The surface covered by this binder was a mostly helical patch on a GNAT-family N-acetylglutamate synthase from Cyclobacteriaceae, where hydrophobic side chains lay among charged and polar ones. The binder was a 116-residue nanobody. All structures and binding outcomes described here were computed, not measured.

Target sequence: MVQITPAHRSHLPQIQEMAKVIWPLTFGAILSQKQLAYMLEMMYSLPSLQQQMEEKGHRFLIAQKDRKAVGFCSYELHYMGSPDLKIHKLYLLPEAQGKGTGREILTYLEKTARKNGMESMLLNVNKFNHNAYGFYISQGFNQIAAEVIPIGNGFVMDDFILEKKI

Starting nanobody: QVQLQESGGGLVQAGGSLRLSCAASGNTSSIFLYGWYRQAPGKEREFVAGIVRRYTYYADSVKGRFTISRDNAKNTVYLQMNSLKPEDTAVYYCAAWDLKKKREYWGQGTQVTVSS

Modelled complex:
Amino acid sequence: MVQITPAHRSHLPQIQEMAKVIWPLTFGAILSQKQLAYMLEMMYSLPSLQQQMEEKGHRFLIAQKDRKAVGFCSYELHYMGSPDLKIHKLYLLPEAQGKGTGREILTYLEKTARKNGMESMLLNVNKFNHNAYGFYISQGFNQIAAEVIPIGNGFVMDDFILEKKI
Amino acid sequence: QVQLQESGGGLVQAGGSLRLSCAASGNTSSIFLYGWYRQAPGKEREFVAGIVRRYTYYADSVKGRFTISRDNAKNTVYLQMNSLKPEDTAVYYCAAWDLKKKREYWGQGTQVTVSS
Repeated sequence: MVQITPAHRSHLPQIQEMAKVIWPLTFGAILSQKQLAYMLEMMYSLPSLQQQMEEKGHRFLIAQKDRKAVGFCSYELHYMGSPDLKIHKLYLLPEAQGKGTGREILTYLEKTARKNGMESMLLNVNKFNHNAYGFYISQGFNQIAAEVIPIGNGFVMDDFILEKKI
Repeated sequence: QVQLQESGGGLVQAGGSLRLSCAASGNTSSIFLYGWYRQAPGKEREFVAGIVRRYTYYADSVKGRFTISRDNAKNTVYLQMNSLKPEDTAVYYCAAWDLKKKREYWGQGTQVTVSS
């Protein structure tokens, strides 16, 4: 049902538009509006997305249903020189949630990790994002650390770091 | 450039209902997010509900009791508050964010008092 394909520069405006909807829904009750706006600019401005894709080695995926984008993901192989696939972004519009789309994306990433000789998948999840945390635990991830991450402008993210061994 | 005016506050007994309105005027074409916040005496302002396009989200304390909605034709955002409790007593503020222009807008607030 859902098609998961590599995204290219031309898809970045669609990814930005999805993020502008998904981030308030995910974080609007957790983060201040000032922090939310700052992070959307920092991580989802078109120049920032392009730099991530073309200079920082992040690979992007788009999930589509009936030719409409319903989610996106980005990942990095050999994260920090280690044999780890880092999932930097995995976000779905509400209509794609609870229907196995997240699992399909993780299955795609696990196959990608194996094909490229990675030994684990890593991700960060905000400690107050209980739904996402529960989802990743159900998919075989385990918490390996907690971290307070400065993100600039005096803001922080309180994250758990989760790992799934391949 | 954007002005927000709340209305519909007042005194209501516990278990009752109120509907708040937030009329937006000015150039609202690039507003991406509207929200309701509240501030009780001696407390910090807290998030209540938000709306982005057709999607809504809520603080846990009001989920199932409050509903945010928007009438695009009237350029008005609503907060339907049901099953009100004394702890809902606060000044309620409407807010809007224009990410493109990097602007936030706030109304002046409307008092809601829930008596026991």

Residues were numbered sequentially along each chain, not by an antibody scheme. In the starting model, the nanobody's CDR2 loop lay over target V21, P24 and L25, while CDR3 reached target Q33, K34 and A37, with CDR1 and the framework adding further contacts. Each variant was made from the best design so far, called the template, and compared with it.

Y55->S in CDR2 gave what was likely a far poorer binder than the template. The tyrosine had rested against target V21, L25 and P94 and hydrogen-bonded to target E95. Serine kept a hydroxyl but was presumably too short for either job, and the variant could not be placed reliably on the target.

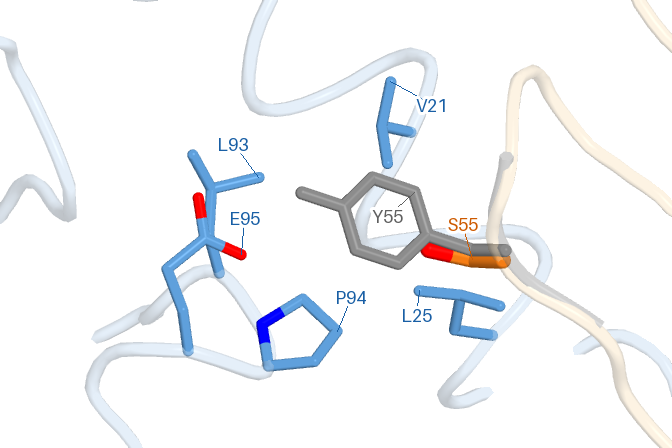
Y55->S near target V21, L25, P94 and E95, with the old side chain in gray, the new one in orange and target residues in blue. Here and below, any dashes link polar atoms that lie close in one sampled model; the text counts only contacts that most of the models share.

Predicted binding after V52->I, also in CDR2, was far worse than the template's. Valine had fitted against target V21 and L25, whereas isoleucine left the binding pose uncertain. Both are hydrophobic and branched, so the extra carbon may simply have had no room.

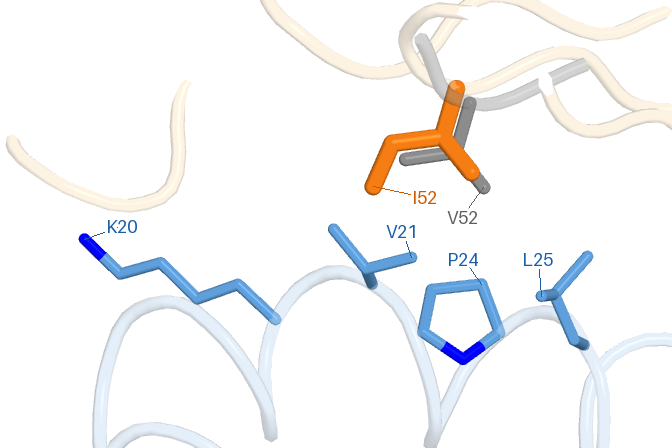
V52->I beside target K20, V21, P24 and L25.

All told, the Y55->I variant was predicted to bind much more weakly. No dependable model of the complex emerged. Isoleucine offered hydrophobic surface for target V21, L25 and P94, but had neither a flat ring nor a hydroxyl for target E95. Hydrophobicity alone was apparently not enough here.

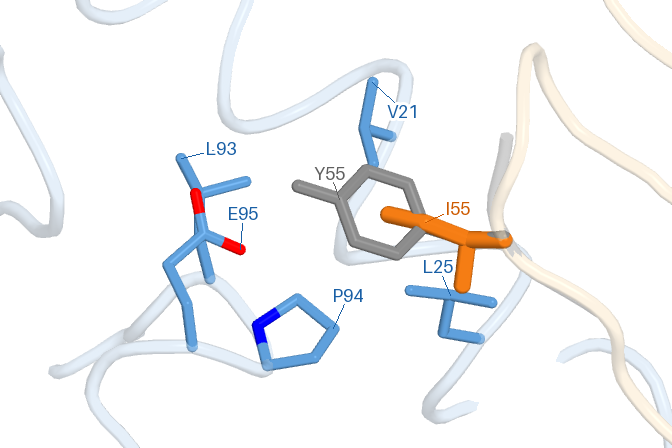
Y55->I with target V21, L25, P94 and E95.

Once V52->N and Y55->A were introduced together, the modelled interaction weakened sharply. Asparagine put a polar amide where valine had met target V21 and L25, and alanine removed the ring covering those same residues. Either could have cost the nanobody its well-defined pose, and the pair was dropped.

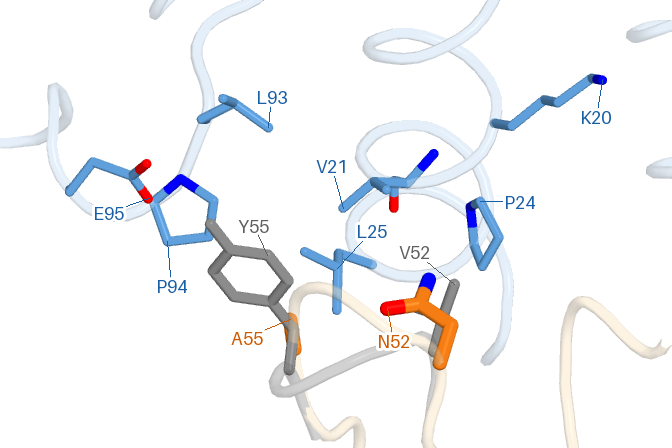
V52->N and Y55->A among target V21, P24, L25, P94 and E95.

When L33->P was introduced into CDR1, predicted binding declined steeply. The leucine had only grazed target P24 and Q33, so its contacts did not explain why the pose became unreliable. Proline restricts the backbone and lacks an amide hydrogen, and it may have distorted the loop.

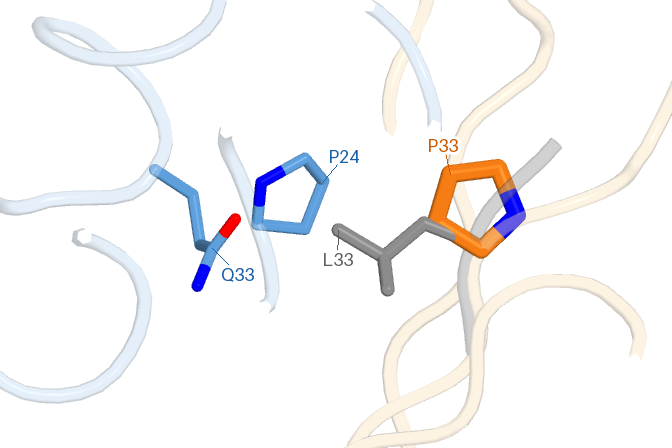
L33->P near target P24 and Q33.

R54->L in CDR2 likely made a much poorer binder. Arginine had formed a salt bridge with target E95, while leucine's contacts could not be established. The lost bridge need not have been the cause, since a greasy side chain may itself have been unsuitable in this polar setting.

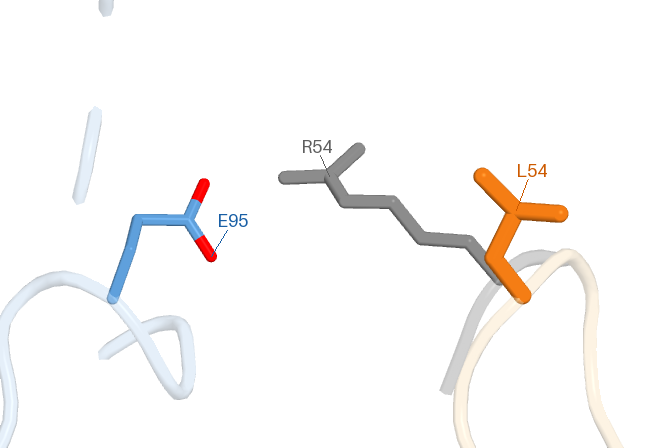
R54->L next to target E95.

Computed binding after R54->N was about on par with the template's. Asparagine made no lasting contact with the target, although framework F47 gained one with target G28. The salt bridge to target E95 therefore seemed dispensable, with a polar replacement tolerated better than leucine. The starting design remained the template.

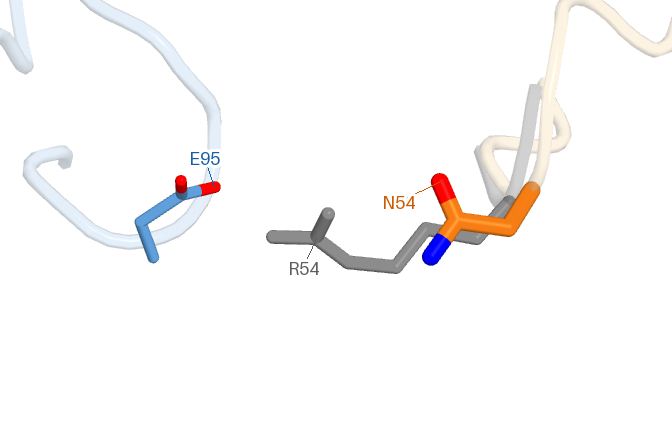
R54->N next to target E95.

The variant combining L33->I and R53->K was expected to bind far more weakly. In the template, binder L33 had hardly met the target, while R53 in CDR2 had paired with target E17 and leaned on target V21. Both edits looked conservative, yet the altered branching and the shorter basic side chain together left no trustworthy pose. Their effects could not be separated.

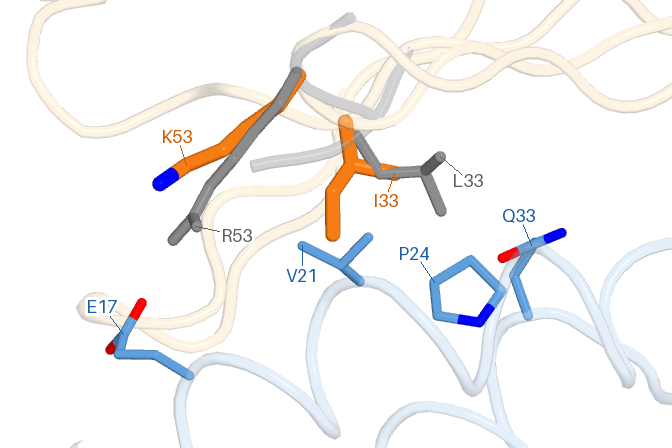
L33->I and R53->K with target E17, V21, P24 and Q33.

Once W97->P entered CDR3, the predicted interaction strengthened greatly, and this variant became the template. Proline lay against target Q33, as tryptophan had. That glutamine changed hydrogen-bond partners, from binder Y37 to binder E104. So small a rearrangement hardly explained the gain, but removing a bulky ring may have let CDR3 settle more comfortably against the helix.

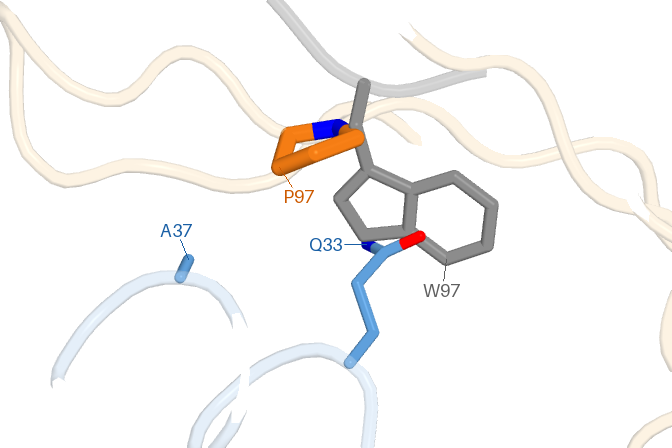
W97->P beside target Q33 and A37.

When Y55->K and E104->Q were added to the new template, computed binding fell drastically. Lysine replaced the ring on target V21, L25 and P94 with a flexible, charged chain. Glutamine neutralized a CDR3 residue that had touched target K34 and hydrogen-bonded to target Q33. The pose was unresolved, and the earlier variants suggested that losing the tyrosine could have sufficed, though neither edit was tested alone.

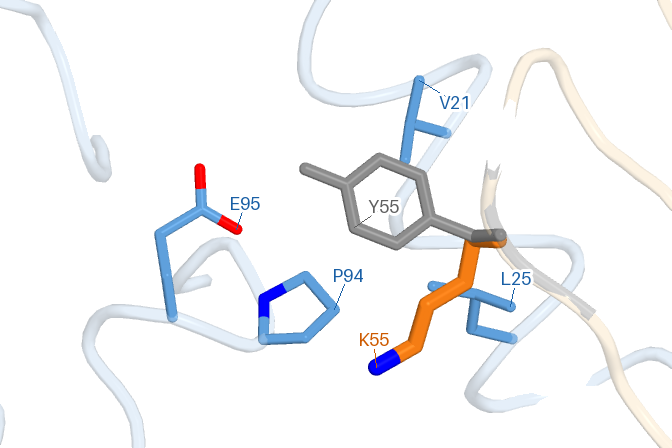
Y55->K with target V21, L25, P94 and E95.

F32->W in CDR1 with P97->V in CDR3 gave a likely better binder, and both edits were carried forward. Phenylalanine had touched target K20 and L40. Tryptophan spread across target P24, L36, A37 and L40 and hydrogen-bonded to the backbone of target K20, which its ring NH allows and a phenyl ring does not. Valine kept the contact with target Q33, whose hydrogen bond returned from binder E104 to binder Y37, while binder L99 shifted from target L40 to K20. The broader tryptophan contact was a plausible source of the gain, but the credit belonged to the pair.

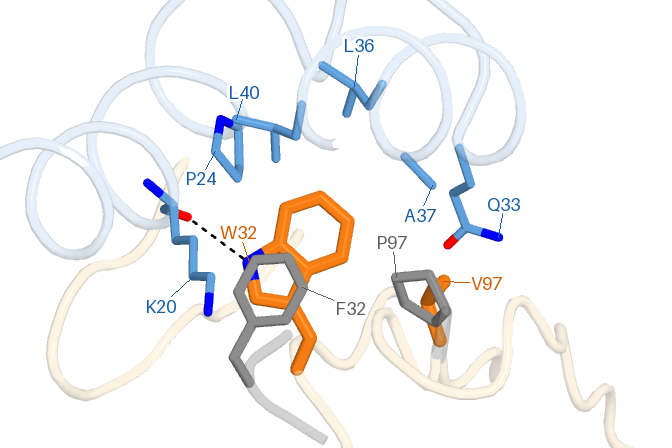
F32->W and P97->V among target K20, P24, Q33, L36, A37 and L40.

Predicted binding after Y57->L in CDR2 was worse than that of the updated template. Tyrosine had spanned target P24, L25 and G28, but leucine reached only the last two. Elsewhere, binder W32, L33 and V52 lost their contacts with target A37, P24 and V21, respectively. Binder L99 regained target L40 and binder E104 its hydrogen bond to target Q33, evidently without making up the difference. The broad ring probably helped seat its neighbors.

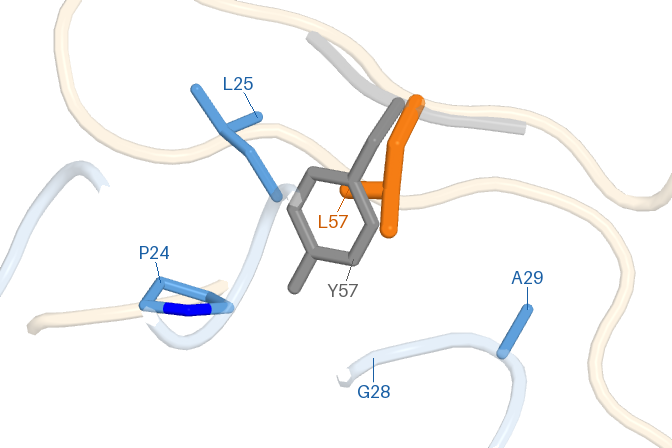
Y57->L over target P24, L25, G28 and A29.

Overall, the E104->D variant was predicted to bind about as well as the template, and it was not adopted. Glutamate had lain against target K34, whereas the shorter aspartate only brushed target Q33 and K34. Close packing here seemed to matter little, at least with the negative charge preserved.

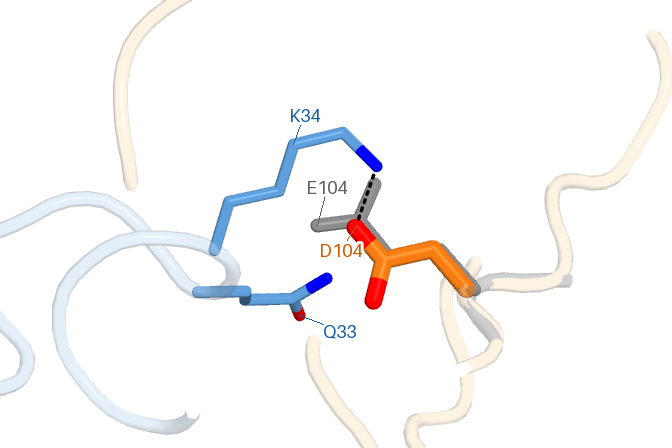
E104->D near target Q33 and K34.

Once A95->L and E104->Y were placed in CDR3, the computed interaction became far weaker. Alanine had scarcely reached target Q33, and glutamate had contacted target K34. Both replacements added bulk, and tyrosine also removed an acid beside that lysine. Crowding or lost charge attraction could have been responsible, but there was no credible pose to distinguish them.

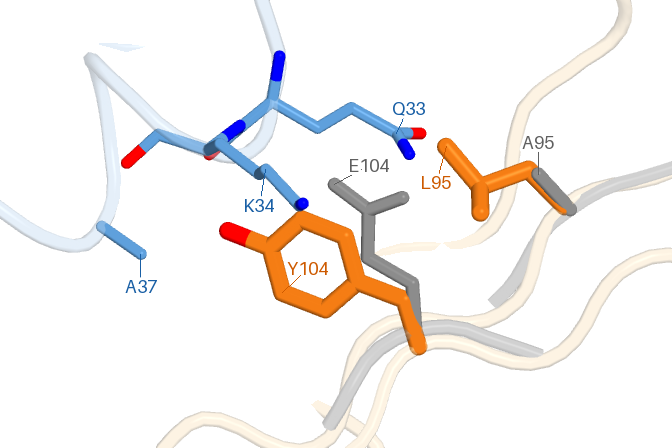
A95->L and E104->Y with target Q33, K34 and A37.

When R53->I was introduced, predicted binding held roughly steady, and the template was kept. Isoleucine gave up the salt bridge with target E17 and only skimmed target V21, so this charge pair also appeared optional. That hinted that L33->I had mattered in the earlier double edit, although lysine at binder position 53 might have caused trouble of its own.

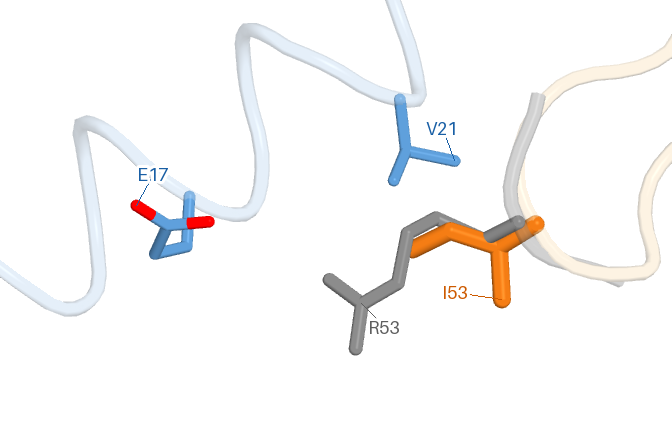
R53->I beside target E17 and V21.

W32->Y together with E104->F likely produced a far poorer binder. Tyrosine may have been unable to reproduce tryptophan's broad coverage or its bond to the backbone of target K20, and phenylalanine put a nonpolar ring where an acid had met target K34. With two edits and no convincing pose, the cause stayed open.

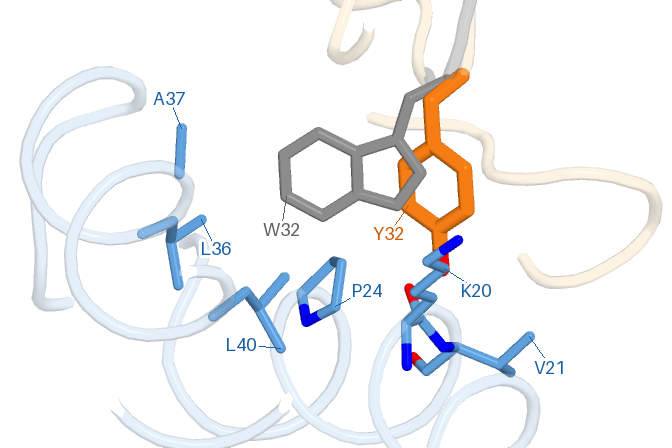
W32->Y among target K20, P24, L36, A37 and L40.

The best design overall was the one obtained with F32->W and P97->V, whose net differences from the start were F32->W and W97->V. It was predicted to bind far better than the starting nanobody, and its interface was modelled with confidence.

Final nanobody: QVQLQESGGGLVQAGGSLRLSCAASGNTSSIWLYGWYRQAPGKEREFVAGIVRRYTYYADSVKGRFTISRDNAKNTVYLQMNSLKPEDTAVYYCAAVDLKKKREYWGQGTQVTVSS

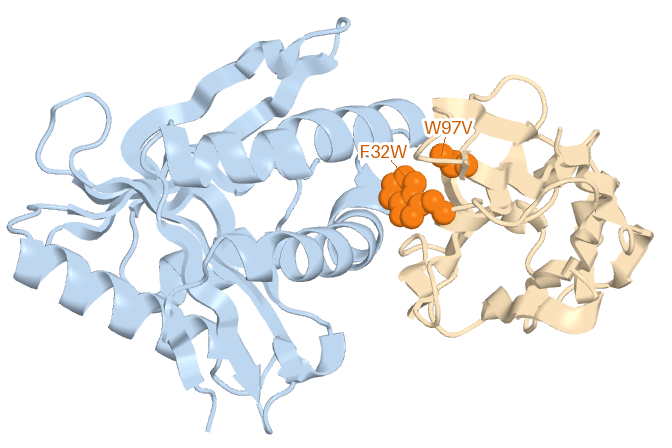
The whole final complex, with the target in pale blue, the binder in pale orange and the side chains that differ from the start as orange spheres.

Against this target, the predictions favored aromatic side chains laid across the hydrophobic parts of the helices. Binder Y55 covered target V21, L25 and P94 while hydrogen-bonding to target E95, and every variant lacking it fared far worse. Binder Y57 did better than leucine over target P24, L25 and G28. Binder W32 combined wide packing with a backbone hydrogen bond, and was favored in company with V97. Compact residues suited the positions between and beside these rings: valine at binder position 52, and proline or valine rather than tryptophan at 97, opposite target Q33.

The salt bridges from binder R53 and R54 each seemed expendable, and binder position 104 accepted either acid. The predictions argued against leucine at binder position 54, even modest enlargement at 52, and proline at 33. Less certainly, because those edits came only in pairs, they also argued against isoleucine at 33, extra bulk at 95 and aromatic rings at 104.